Antibody side chains against an Actinomycetes acyl carrier protein

The starting design was an antibody Fv set against an acidic face of an acyl carrier protein from Actinomycetes.

Target sequence: MRTEHTNVSDHTAALIEIWCEVLEEADLDETSDLFENGATSLDVLKIVARVYDVLGVDLRPREVFTHASPQSLLAYIETSHA

Starting design: VH: QVQLQESGPGLVKPSETLSLTCTVSGFSISVHSLHWVRQAPGKGLEWLGVIFGWGKTKYNTPFTSRLTISVDTSKNQFSLKLSSVTAADTAVYYCARFRHTDPGHWGQGTLVTVSS VL: EIVLTQSPDFQSVTPKEKVTITCRASQSVRRNLHWYQQKPDQSPKLLIKHATTLLSGIPSRFSGSGSGTDFTLTINSLEAEDAATYYCQQTKKWPLTFGQGTKLEIK

Modelled complex:
Amino acid sequence: MRTEHTNVSDHTAALIEIWCEVLEEADLDETSDLFENGATSLDVLKIVARVYDVLGVDLRPREVFTHASPQSLLAYIETSHA
Amino acid sequence: QVQLQESGPGLVKPSETLSLTCTVSGFSISVHSLHWVRQAPGKGLEWLGVIFGWGKTKYNTPFTSRLTISVDTSKNQFSLKLSSVTAADTAVYYCARFRHTDPGHWGQGTLVTVSS
Amino acid sequence: EIVLTQSPDFQSVTPKEKVTITCRASQSVRRNLHWYQQKPDQSPKLLIKHATTLLSGIPSRFSGSGSGTDFTLTINSLEAEDAATYYCQQTKKWPLTFGQGTKLEIK
Repeated sequence: MRTEHTNVSDHTAALIEIWCEVLEEADLDETSDLFENGATSLDVLKIVARVYDVLGVDLRPREVFTHASPQSLLAYIETSHA
Repeated sequence: QVQLQESGPGLVKPSETLSLTCTVSGFSISVHSLHWVRQAPGKGLEWLGVIFGWGKTKYNTPFTSRLTISVDTSKNQFSLKLSSVTAADTAVYYCARFRHTDPGHWGQGTLVTVSS
Repeated sequence: EIVLTQSPDFQSVTPKEKVTITCRASQSVRRNLHWYQQKPDQSPKLLIKHATTLLSGIPSRFSGSGSGTDFTLTINSLEAEDAATYYCQQTKKWPLTFGQGTKLEIK
């Protein structure tokens, strides 16, 4: 298996798919907000874990809750965890 | 271009395992999910399950004991196995991608007949 | 599981007439409801996503409305090529589900 080095567009797609898996919805997009989609604190913890598994980024729960859409979280990751 | 194509044997004997492959192109399967849907002749559409690029699956309840969906990212392929088949499993099987901004990409479908 | 119930199951319609197909969800799917057209021996073709958004290349005689639990697909001035089976699909919650289908025939 190749290393999981992915480009920026793949990171956006990955975050959207993670949102869909965790929130149990199939057609979310990069603007989909956790709060507007009924996320619980348990869902935030699942997202932290999955982002680590898929993207290798170690986030704290508050970073996910504060940057609650795929595009805002990715923007935060790119400026803070590069 | 997003493209999906199902392949596999068109005839399977009762009690054996139905095995299909979906070959994809035009998107990265390591970070995208794929769905399997089937349609018995003359009947409606039935969602079977989804696999995410990292291997997590969700199956429709009637199939949880018989269905396995897997992904091989090195081959850009998704696979479906349905065990212990009967005539009721005769159907056209589709792989599909249901992405929010670019949804509704289906393979052409492959008919699988379960018969002695 | 969210059950989608379409009405009618079957309709024979004269060309140029208006056709209305309904889809009712057993619980709210908000706007995560999509409409497909399927002709014999073909894959389903997406017509309308998210209740109301018409896909590129789909004739403007097709439209969708509704949110929550009650949704409608409308075909204004039916054409002979519109003879097909129509399905609604919800993507709000797993498992994904489809309506039972509405078959349209043209006189």

Binder residues carry HC for the heavy chain or LC for the light chain, and unprefixed residues belong to the target. Numbering runs sequentially along each chain and follows no antibody scheme. All structures and changes in binding were computed, and none was measured.

The heavy chain covered a target helix. HC S33 hydrogen-bonded to E17, HC F52 lay against E17 and E21, and HC W54 reached across to R50 and V54. The adjoining loop, E24 to D29, met mainly the light chain: LC W94 rested on E24 and A26, LC K92 paired with E25, and LC N32, LC H50, LC T91 and HC H100 surrounded D27. This design was the first template, meaning the best design so far, on which each round's swaps were made.

1. Relative to the template, HC W54K was predicted to bind worse. The CDR-H2 tryptophan had spanned E17, I18, E21, R50 and V54 and hydrogen-bonded to E21. The lysine variant could not be placed reliably. Positive charge was apparently no substitute for a broad ring, even beside acidic residues.

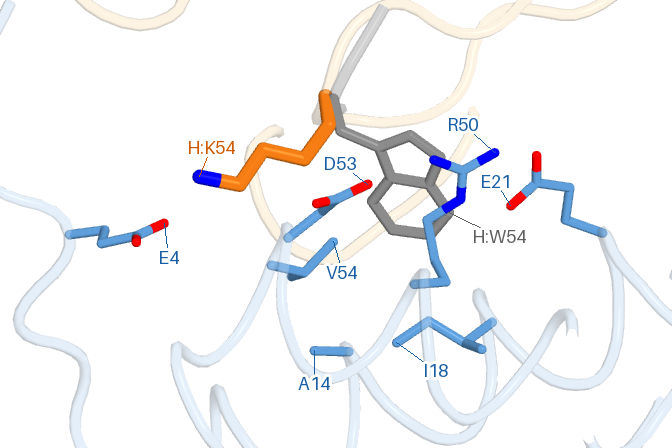
HC W54K laid onto the template's pose near I18, E21, R50 and V54, with the old side chain gray, the new one orange and target residues blue. Throughout, dashed lines are the polar contacts of just the one model drawn; a bond that most other predictions lack is treated as absent in the text.

2. With HC F52K, the binder was predicted to hold the target far less firmly. The CDR-H2 phenylalanine had rested on E17 and E21, and no dependable pose emerged with lysine. The ring probably covered the hydrocarbon stems of these glutamates, a job that suits a charged chain poorly.

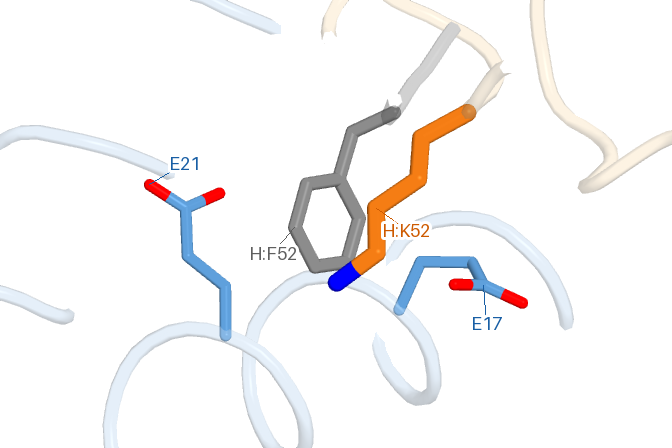
HC F52K beside target E17 and E21.

3. LC W94F gave tighter predicted binding and became the template. The smaller CDR-L3 ring kept its contacts with E24 and A26 and added E25, while HC K58 gained a hydrogen bond to the E21 backbone. Phenylalanine seemed to fit this loop more closely than tryptophan.

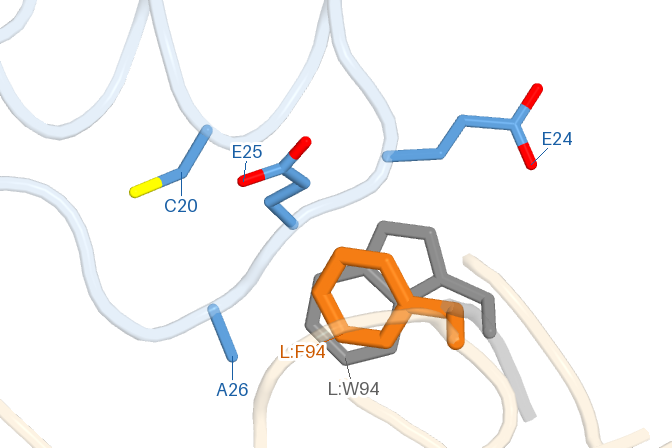
LC W94F with target C20, E24, E25 and A26.

4. With HC F52M, predicted binding weakened sharply. In this template the ring had touched C20 and E21, and the variant had no trustworthy pose. Since methionine is also nonpolar, the position appeared to need a flat, rigid shape as well as hydrophobicity.

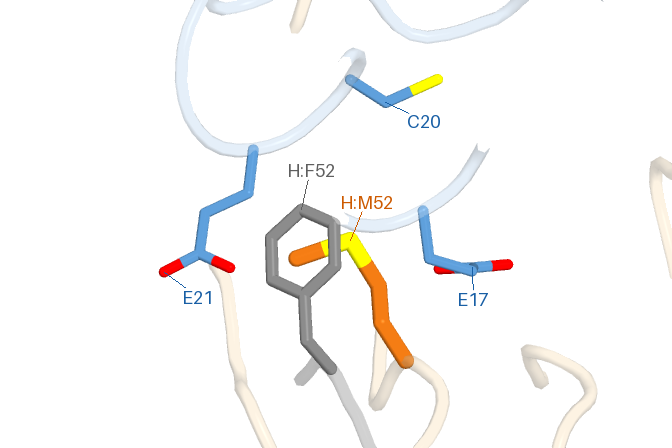
HC F52M near target E17, C20 and E21.

5. Compared with the template, HC S33R + LC K92P was expected to bind worse. In CDR-H1, arginine replaced serine's hydrogen bonds to E17 with a salt bridge and reached C20 and A26. In CDR-L3, proline gave up the E25 salt bridge, which LC R30 took over, and made a backbone hydrogen bond with A26. HC K58 lost hold of E21. Neither swap could be blamed alone.

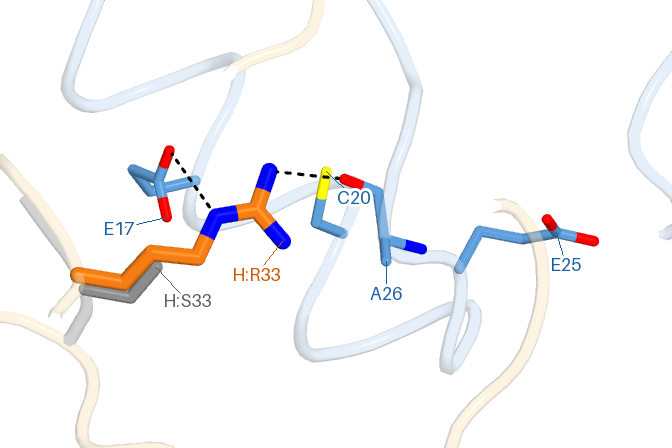
HC S33R among target E17, C20, E25 and A26.

6. With LC L96Y, the modelled grip was much less firm. The CDR-L3 leucine had only grazed A26, and the variant could not be positioned with confidence. The bulkier tyrosine may have lacked room, but the contacts did not establish this.

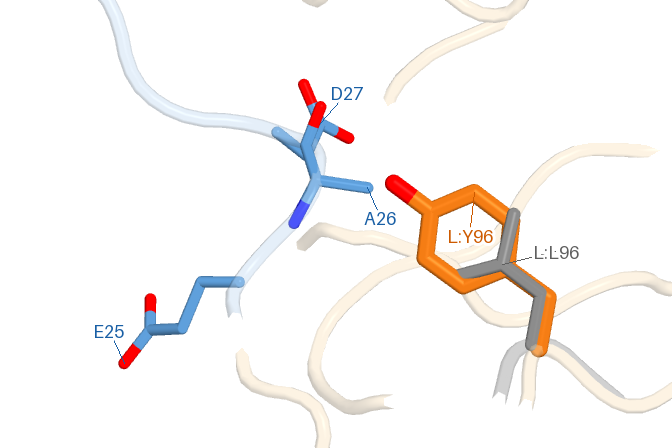
LC L96Y laid onto the template's pose beside target E25, A26 and D27.

7. LC H34K was predicted to bind much like the template and was not kept. At this CDR-L1 position, a hydrogen bond to D27 became a salt bridge. However, HC H100 lost a hydrogen bond to D27 and HC K58 lost contact with E21, so gains and losses may have cancelled.

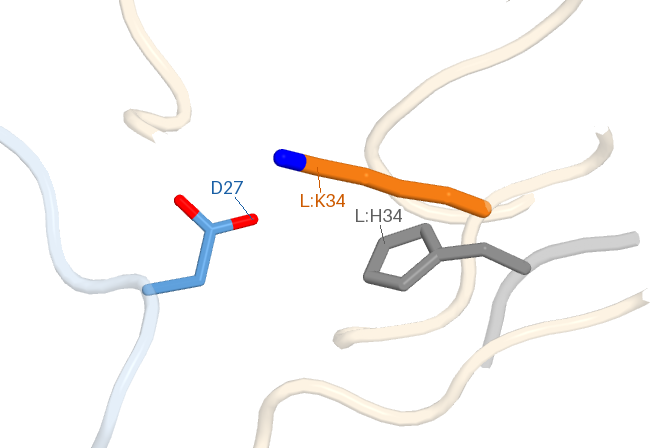
LC H34K next to target D27.

8. With LC K92R + LC K93Y, computed binding fell steeply. Both CDR-L3 lysines had formed salt bridges with E25, and the variant yielded no reliable pose. Arginine kept a charge whereas tyrosine removed one, but the paired swap left the cause unresolved.

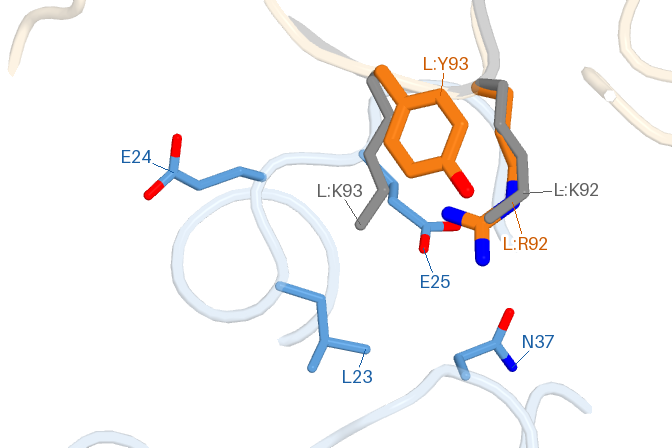
LC K92R + LC K93Y laid onto the template's pose near target L23, E24, E25 and N37.

9. Relative to the template, HC V31N was modelled as binding worse. Valine and asparagine both touched A14 from CDR-H1, so the contacts alone did not explain the loss. A polar amide was plausibly a poorer partner for alanine's methyl group.

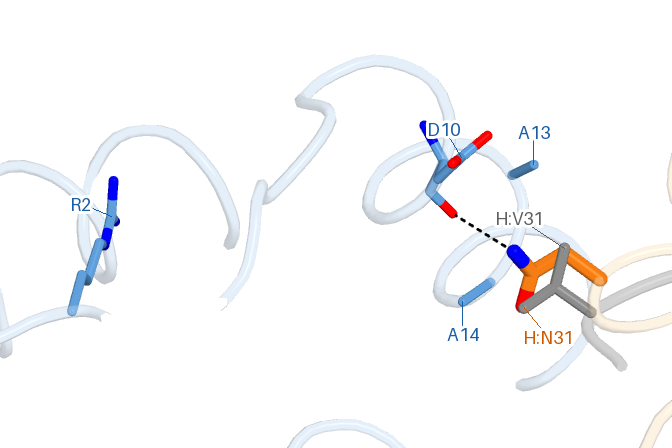
HC V31N with target D10, A13 and A14.

10. With LC T91Y, the binder was expected to hold the target less firmly. The CDR-L3 threonine had hydrogen-bonded to D27 through its side chain. Tyrosine lay against A26 and D27 but bonded only through the backbone, and LC H34 also lost its bond to D27. The ring may have covered the carboxylate without satisfying it.

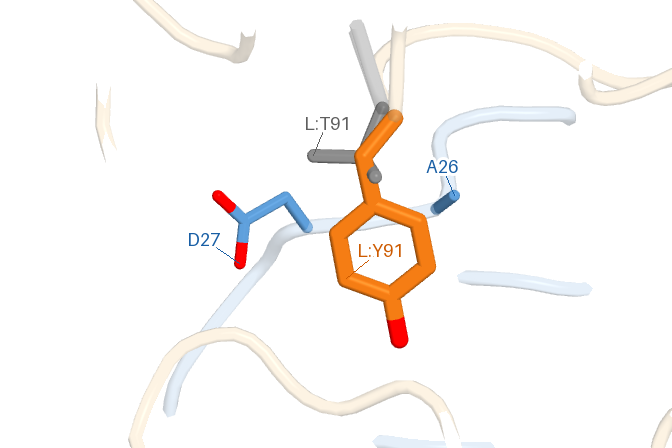
LC T91Y beside target A26 and D27.

11. LC N32S gave far tighter predicted binding and was carried forward. The CDR-L1 asparagine had merely leaned on D27, whereas serine also hydrogen-bonded to it. LC H34 and LC T91 gave up their bonds to the D27 side chain. A short, well-placed hydroxyl may have served this aspartate better, though the contacts did not account for so large a gain.

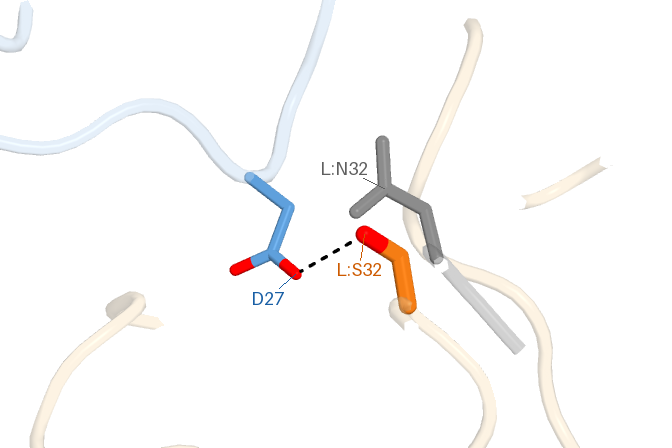
LC N32S next to target D27.

12. With HC F52Y, predicted binding weakened. Tyrosine stayed against E17 and E21 but lost C20, and HC K58 came away from E21. Light-chain gains at D27 and E25 apparently did not compensate. The added hydroxyl may have shifted the ring in a snug site.

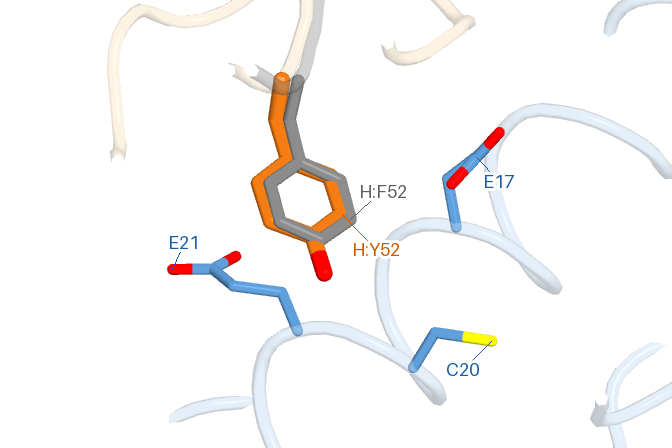
HC F52Y near target E17, C20 and E21.

13. Compared with the template, HC K58F + LC R31N was predicted to bind better, and both swaps were kept. In CDR-H2, phenylalanine gave up lysine's bond to the E21 backbone but lay across both E21 and E24. In CDR-L1, arginine had made no lasting contact, and asparagine just brushed D27. LC K93 also bonded to the L23 backbone, and LC L96 settled against A26. The share of each swap was unknown.

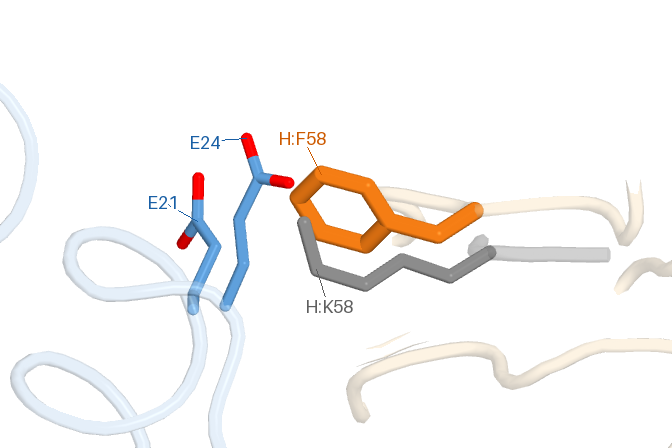
HC K58F with target E21 and E24.

14. With LC T91R, the modelled hold was about as firm, and the template stayed. Threonine had made backbone bonds with A26 and D27. Arginine kept the former and formed a salt bridge with D27, and LC H34 regained its bond there. HC H100, however, lost its hydrogen bonds to D27 and D29. As in round 7, a new charge seemed to displace an existing partner.

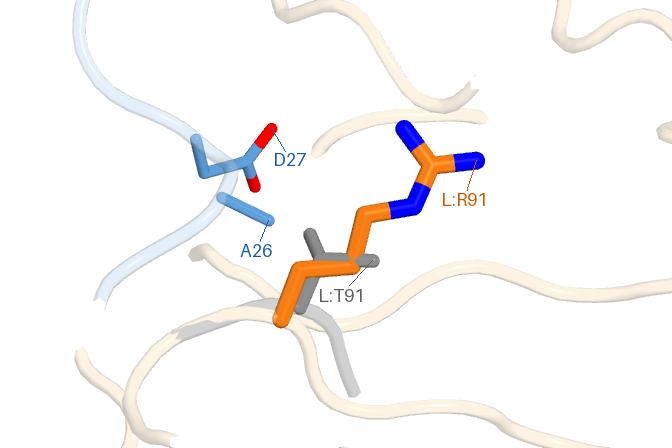
LC T91R beside target A26 and D27.

15. HC V31F was computed to bind much like the template and was not adopted. The ring kept valine's contact with A14 and extended to D10 and V54. Together with round 9, this suggested that nonpolar character mattered more here than size.

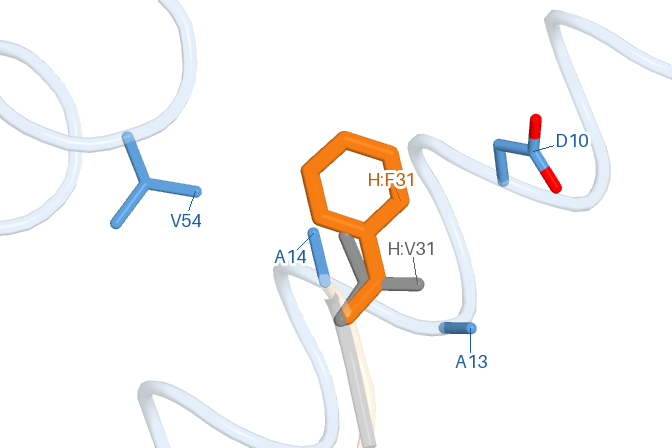
HC V31F among target D10, A13, A14 and V54.

16. With HC F52Y + LC F94Y, predicted binding held roughly steady, leaving the template unchanged. HC Y52 kept the ring's contacts, this time including C20, and bonded to the E21 backbone. LC Y94 bonded to the E25 backbone but lost A26, and LC K93 released L23. HC F52Y alone had been unfavorable, but on an earlier template, so a rescue by LC F94Y could not be assumed.

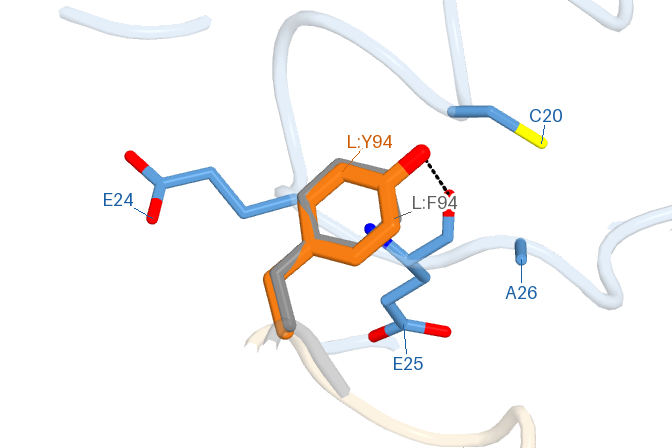
LC F94Y with target C20, E24, E25 and A26.

17. Relative to the template, LC F94K was predicted to bind far worse. Lysine bonded to the E25 backbone but lost the ring's contact with E24, E25 and A26, along with the backbone bond to E24. HC F52 also left C20, and HC F58 left E21. The ring therefore seemed to help seat both chains.

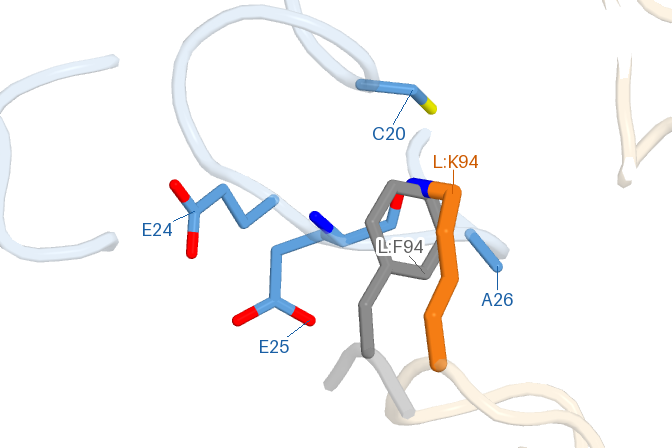
LC F94K near target C20, E24, E25 and A26.

The best design was the template from round 13, carrying HC K58F + LC R31N + LC N32S + LC W94F. It was predicted to bind far better than the start, and its interface was modelled with confidence.

Final design: VH: QVQLQESGPGLVKPSETLSLTCTVSGFSISVHSLHWVRQAPGKGLEWLGVIFGWGKTFYNTPFTSRLTISVDTSKNQFSLKLSSVTAADTAVYYCARFRHTDPGHWGQGTLVTVSS VL: EIVLTQSPDFQSVTPKEKVTITCRASQSVRNSLHWYQQKPDQSPKLLIKHATTLLSGIPSRFSGSGSGTDFTLTINSLEAEDAATYYCQQTKKFPLTFGQGTKLEIK

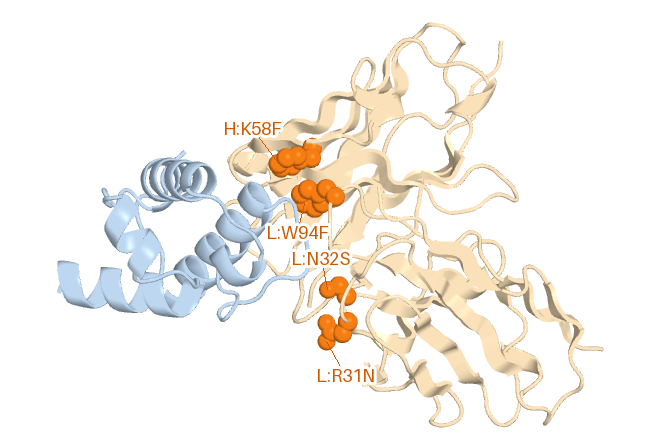
The whole final complex, with the target pale blue, the binder pale orange and the side chains that differ from the start as orange spheres.

Although this face of the target was acidic, the predictions favored aromatic rings over its helix and the start of its loop: tryptophan at HC 54, and phenylalanine at HC 52 and LC 94. Phenylalanine at HC 58 fitted that pattern, though it was tested only alongside LC R31N. A nonpolar side chain, small or large, suited HC 31 beside A14.

Around D27, the predictions favored compact hydrogen-bond donors, above all serine at LC 32, with LC H50 and HC H100 retained nearby. The best design also kept HC S33 on E17 and LC K92 and LC K93 by E25, although those positions were varied only in pairs.

The predictions argued against trading the central rings for lysine, against methionine at HC 52, and against tyrosine at LC 91 or LC 96. Extra salt bridges to D27 brought no net gain. Close fit and well-placed hydrogen bonds appeared to count for more than added positive charge.